# Side-chain replacements in a nanobody modelled against a bacterial cytoplasmic protein

The target was a bacterial cytoplasmic protein, or possibly one domain of it. The site brought together its N-terminal segment and a helix and tail near its C-terminus.

Target sequence: MFEKEDLLKLARMPMPFGKYSGRVLIDLPEEYLLWFARKGFPEGELGRLLQLALEIHIHGLTEIIKPLKRHE

Starting binder, a 121-residue nanobody: EVQLVESGGGLVQPGGSLRLSCAASGRISSIFLNGWFRQAPGKGRELVASIDSEEDRQYYPDSVEGRFTISRDNAKRMVYLQMNSLRAEDTAVYYCAALVDVTPDRLELYWGQGTQVTVSS

All structures and binding changes described here were computed, not observed in experiments. Residues are numbered sequentially along each chain, not by an antibody scheme, and all replacements were in the binder.

## 1. L33M/L107E

Carrying L33M/L107E, the binder was predicted to be severely impaired in binding relative to the starting design. Its CDR1 residue L33 had rested against target I65 and L68, while L107 in CDR3 had packed on target K4 and made a backbone hydrogen bond with target F2. The variant could not be placed reliably, so neither replacement could be singled out, and both were dropped.

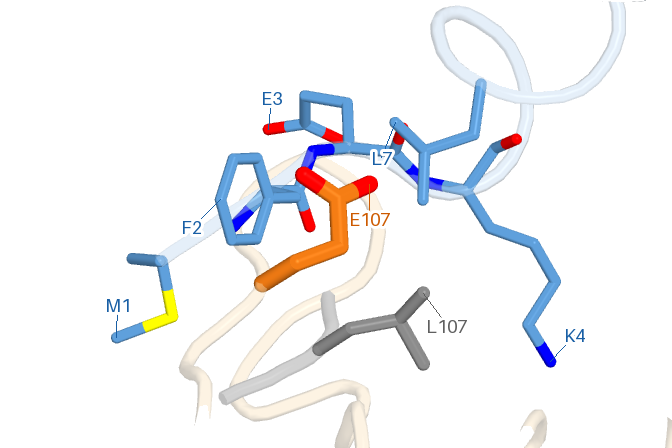
L107E near target M1, F2, E3, K4 and L7, with the variant overlaid on the earlier pose, the old side chain gray, the new one orange and target residues blue. Dashes in these pictures mark polar contacts in a single prediction; the discussion ignores those that don't recur across predictions.

## 2. L99F

After L99F, the binder was predicted to hold the target much more tightly than the starting design did. Leucine at this CDR3 position had reached only target F2, whereas phenylalanine also met L7 and I64. The larger ring probably filled a hydrophobic space between the two parts of the site. Binder F32 also gained contact with target L8, and L99F was carried forward.

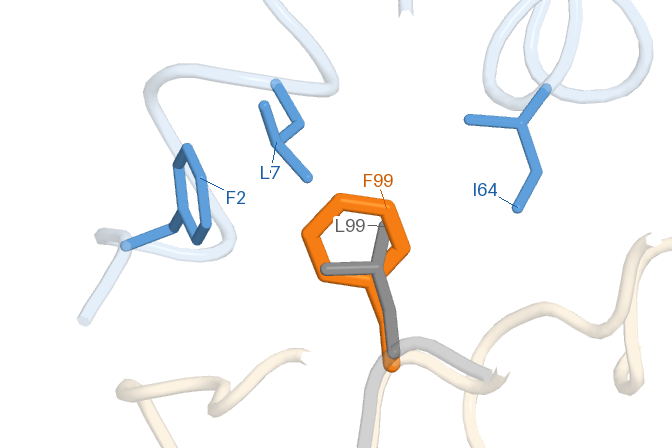
L99F beside target F2, L7 and I64.

## 3. G35L

Once G35L was introduced, binding was expected to fall sharply relative to the best design so far. Glycine in CDR1 had just grazed target I64, and leucine made no lasting contact. Binder L33 left target I65 and L68 for P67, suggesting that the added bulk disturbed neighbouring packing. Glycine was retained.

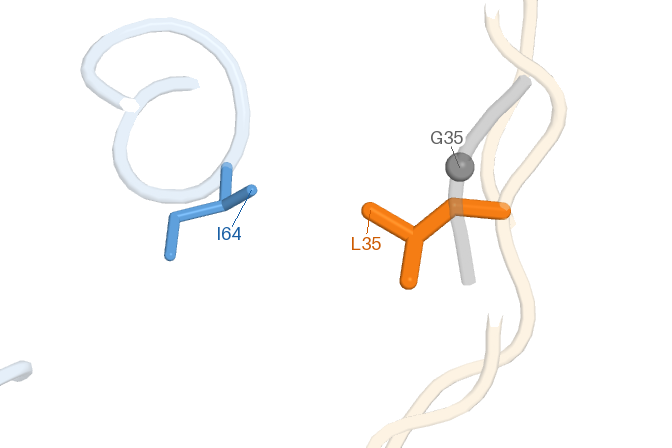
G35L and target I64.

## 4. R57F/R106H

The R57F/R106H variant's affinity was estimated to be close to that of the best design so far. In CDR2, F57 gave up arginine's hydrogen bond to the target K69 backbone but packed on P67 as well as H71. In CDR3, H106 stayed against target M1 and replaced a salt bridge to E3 with a hydrogen bond. Gains and losses apparently balanced, and the pair was not adopted.

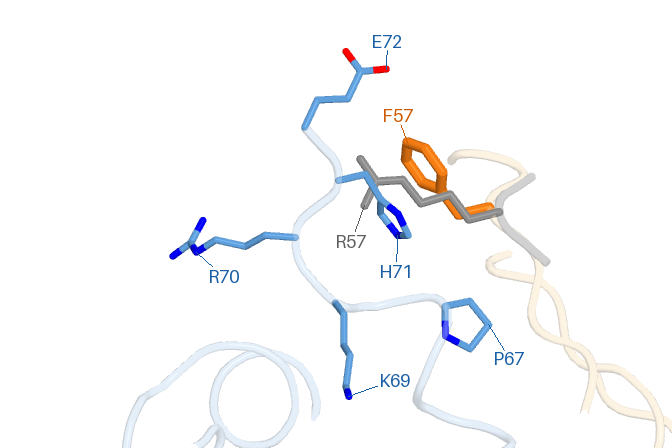
R57F near target P67, K69, R70 and H71.

## 5. E55L/R57G/Y59R/E108G

For E55L/R57G/Y59R/E108G, predicted binding was far lower than for the best design so far. In CDR2, position 55 made no stable contact either way, and G57 lost target K69 and H71. Binder Y59 had hydrogen-bonded to target E63 and packed on E63, K66 and P67; arginine kept only P67 and lay near the like-charged target R70. G108 in CDR3 lost a hydrogen bond to the target M1 backbone. Several losses could have contributed, and the set was discarded.

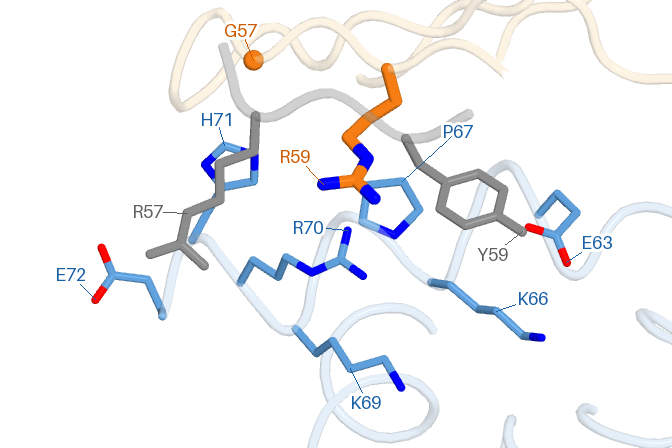
Y59R and R57G near target E63, K66, P67, K69, R70 and H71.

## 6. Y59H/F99L

Carrying Y59H/F99L, the binder was predicted to bind much more weakly than the best design so far. H59 retained target P67 but lost E63 and K66, and L99 no longer reached target L7. Undoing the replacement from round 2 probably accounted for some of the decline, leaving histidine's share uncertain. Neither was kept.

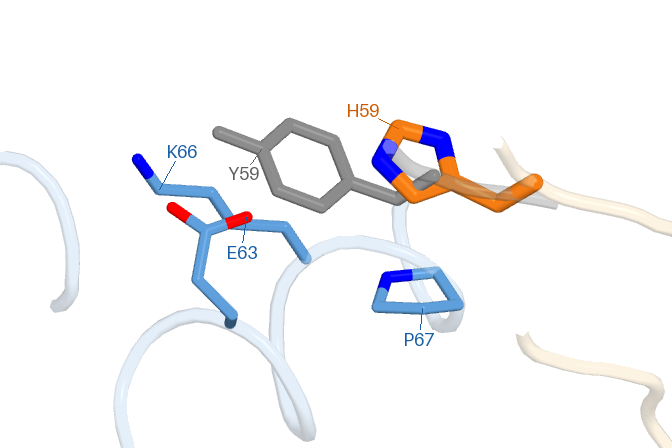
Y59H beside target E63, K66 and P67.

## 7. R57W

After R57W, the modelled binder held the target about as tightly as the best design so far. Like phenylalanine, tryptophan packed on target P67 and H71 without the hydrogen bond to K69. Binder E54 gained a salt bridge to target K4, while binder R106 lost its bridge to E3. Position 57 seemed to tolerate an aromatic ring without net benefit, and arginine stayed.

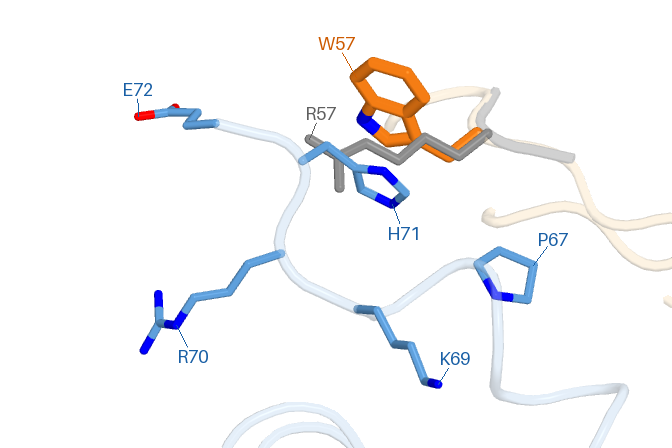
R57W near target P67, K69, R70 and H71.

## 8. I51Y/F99V

With I51Y/F99V, binding was expected to decrease steeply relative to the best design so far. I51 in CDR2 had only brushed target P67, and tyrosine found no stable partner. V99 lost target F2 and scarcely reached L7 and I64. Valine was probably too short for this space, although I51Y may also have contributed. Both were rejected.

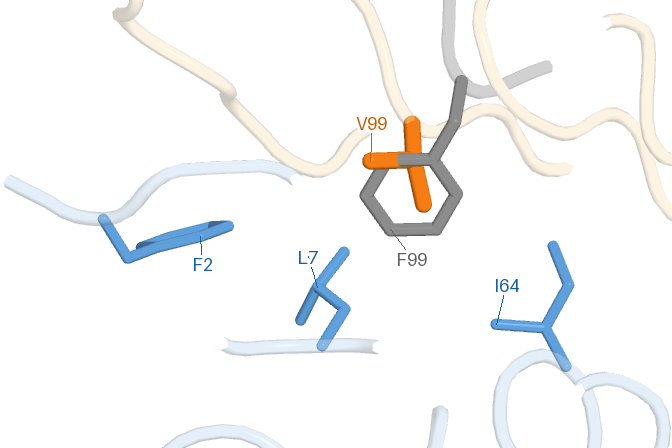
F99V beside target F2, L7 and I64.

## 9. F32H/L33V/S50G/I51L

The F32H/L33V/S50G/I51L variant's affinity was estimated to be far below that of the best design so far. In CDR1, F32 had packed on target K4, L8 and L68, and L33 on I65 and L68. In CDR2, S50 had hydrogen-bonded to the target E63 backbone, while I51 was marginal. No dependable pose emerged, so the new contacts were unknown, and the set was dropped.

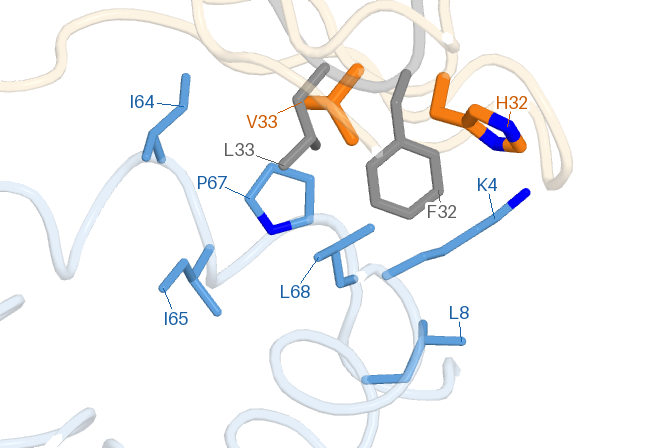
F32H and L33V near target K4, L8, I64, I65, P67 and L68.

## 10. D52E/T103R

For D52E/T103R, predicted binding was higher than for the best design so far. Aspartate in CDR2 had packed on target P67 alone, and the longer glutamate also reached L68. Position 103 in CDR3 went from no stable contact to a faint one with target M1. Binder E55 gained a hydrogen bond to target H71, and binder R57 one to the P67 backbone, despite now lying near the like-charged target R12. The extra reach at 52 plausibly helped but was not tested alone. Both replacements were carried forward.

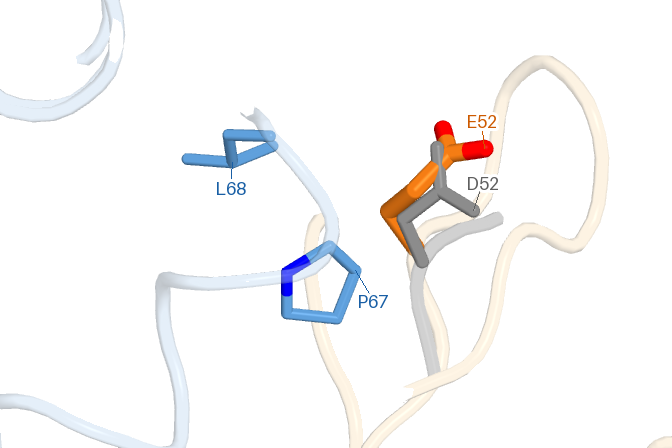
D52E beside target P67 and L68.

## 11. L33V/V102I

Carrying L33V/V102I, the binder was impaired in predicted binding relative to the best design so far. V33 kept target L68 but touched I64 instead of I65. Position 102 in CDR3 had no stable contact before or after, though binder R106 lost its packing on target M1. The shorter side chain at 33 was a plausible, unconfirmed cause, and neither replacement was kept.

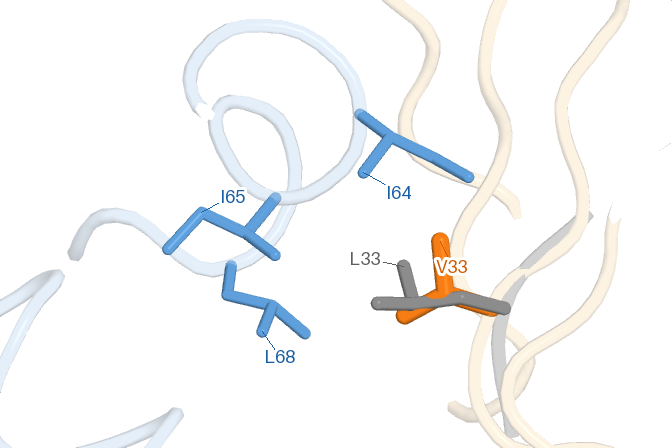
L33V beside target I64, I65 and L68.

## 12. S50D

After S50D, the binder was predicted to hold the target far more loosely than the best design so far. Serine had hydrogen-bonded to the backbone of target E63 and I64; aspartate lost these bonds while still packing on I64 and P67. A carboxylate cannot donate a hydrogen bond as a hydroxyl does, and burying its charge was probably costly. Serine was retained.

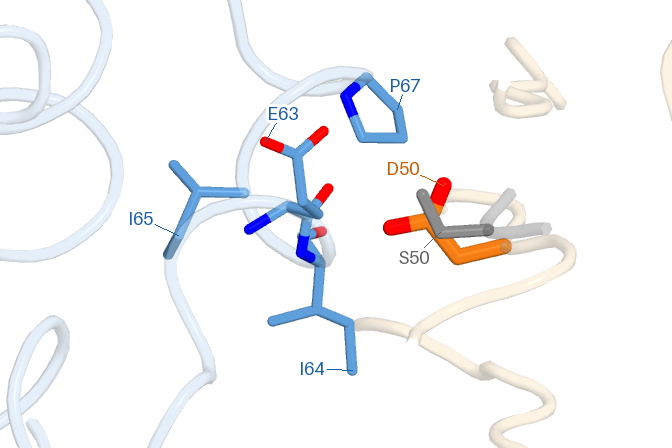
S50D near target E63, I64, I65 and P67.

## 13. Y59R

Once Y59R was introduced alone, binding was expected to drop markedly relative to the best design so far. Arginine abandoned target E63, K66 and P67, packing instead on K69 and H71 and hydrogen-bonding to the backbone of K69 and R70. The pose shifted, and binder L33 lost target I65 and L68. Together with rounds 5 and 6, this suggested that tyrosine's ring and hydroxyl helped seat the binder on the helix. Tyrosine stayed.

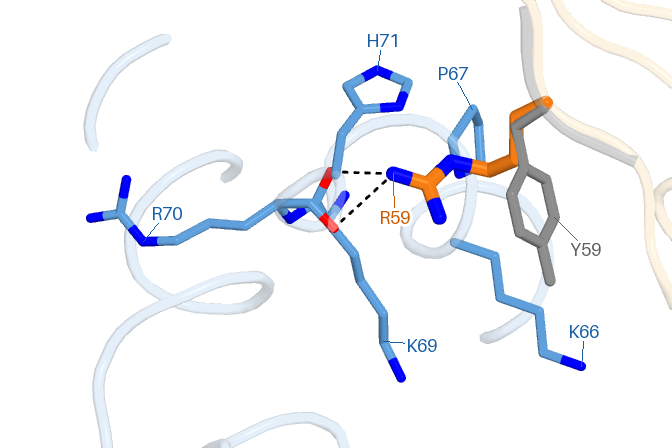
Y59R near target K66, P67, K69, R70 and H71, with the old binder overlaid on the new pose.

## 14. Q58T/D105G/R106I/E108R

The Q58T/D105G/R106I/E108R variant's affinity was estimated to be higher than that of the best design so far. Position 58 in CDR2 still only grazed target P67. In CDR3, D105 had hydrogen-bonded to the backbone of target K4 and E5 but lay near the like-charged E3; glycine removed that charge and made a backbone hydrogen bond with K4. I106 packed on target M1 and E3 without arginine's salt bridge, and position 108 remained against M1. Relief of repulsion may have helped, but no replacement was isolated. All four were carried forward.

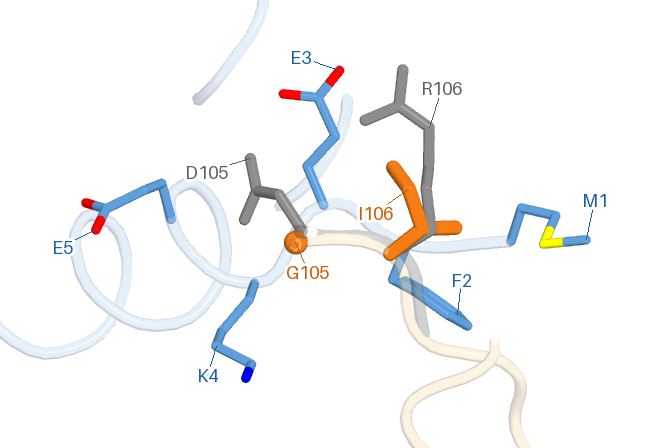
R106I and D105G near target M1, F2, E3, K4 and E5.

## 15. L33D/E52V/T58H/Y59S

For L33D/E52V/T58H/Y59S, predicted binding was much lower than for the best design so far. Binder L33, E52 and Y59 had together covered target E63 and I65 through L68, with T58 at the margin. The variant had no trustworthy pose. Placing a charge against hydrophobic residues and removing the tyrosine ring were both likely liabilities, and the set was discarded.

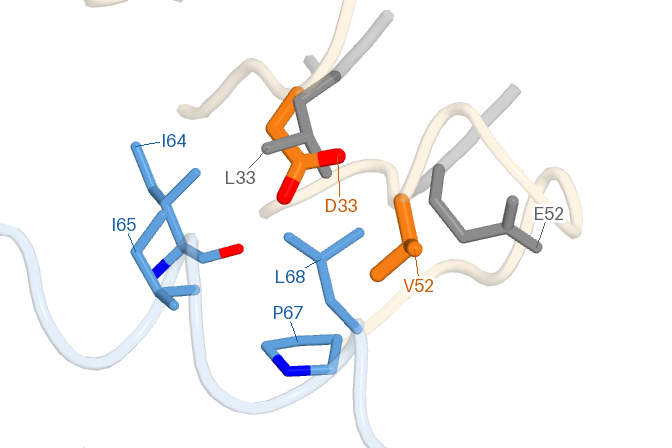
L33D and E52V near target I64, I65, P67 and L68.

## 16. I28D

Carrying I28D, the binder was essentially unchanged in predicted binding relative to the best design so far. Neither residue at this CDR1 position made lasting contact with the target, which probably explained the tolerance. The replacement was not adopted.

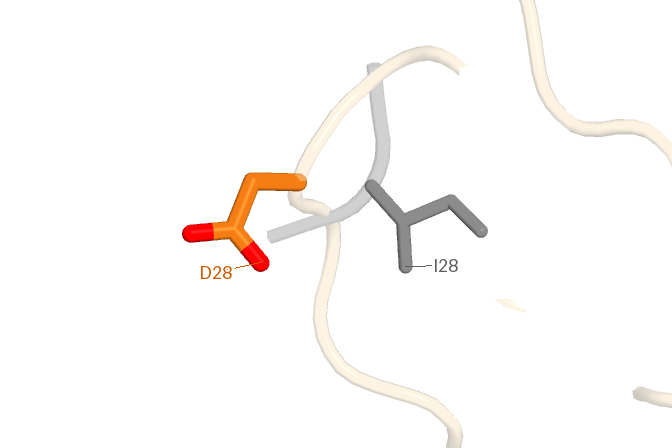
I28D, with no target residue close enough to be drawn.

## Final design and target preferences

The best design overall came from round 14 and carried D52E/Q58T/L99F/T103R/D105G/R106I/E108R. Its interface was modelled with confidence, and its predicted binding was far stronger than that of the starting design.

Final sequence: EVQLVESGGGLVQPGGSLRLSCAASGRISSIFLNGWFRQAPGKGRELVASIESEEDRTYYPDSVEGRFTISRDNAKRMVYLQMNSLRAEDTAVYYCAAFVDVRPGILRLYWGQGTQVTVSS

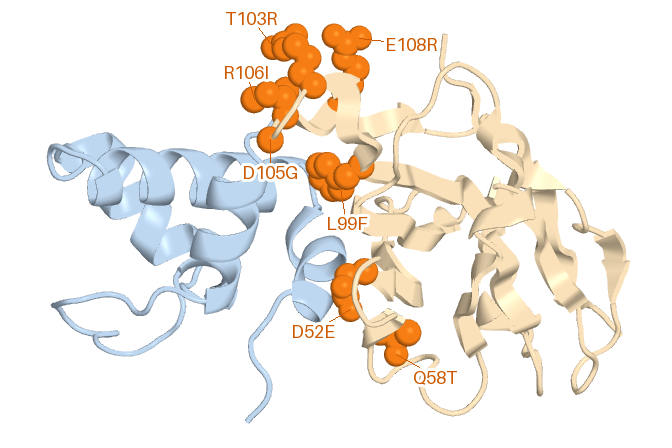
The final complex, with the target pale blue, the binder pale orange and side chains that differ from the start as orange spheres.

The predictions favored phenylalanine at binder position 99, bridging target F2, L7 and I64; a small hydroxyl at 50, bonded to the helix backbone; and tyrosine at 59, spanning target E63, K66 and P67. Hydrophobic F32 and L33 covered target L8, I65 and L68, while CDR3 made backbone hydrogen bonds with target F2 and K4. Glutamate at 52 and uncharged residues at 105 and 106 were favored only as parts of combinations, and positions 28 and 57 tolerated the changes tested there alone.

The clearest things to avoid, according to the predictions, were bulk at 35, a carboxylate at 50, arginine at 59 and smaller side chains at 99. Every variant that replaced L33 also fared worse, though always alongside other replacements.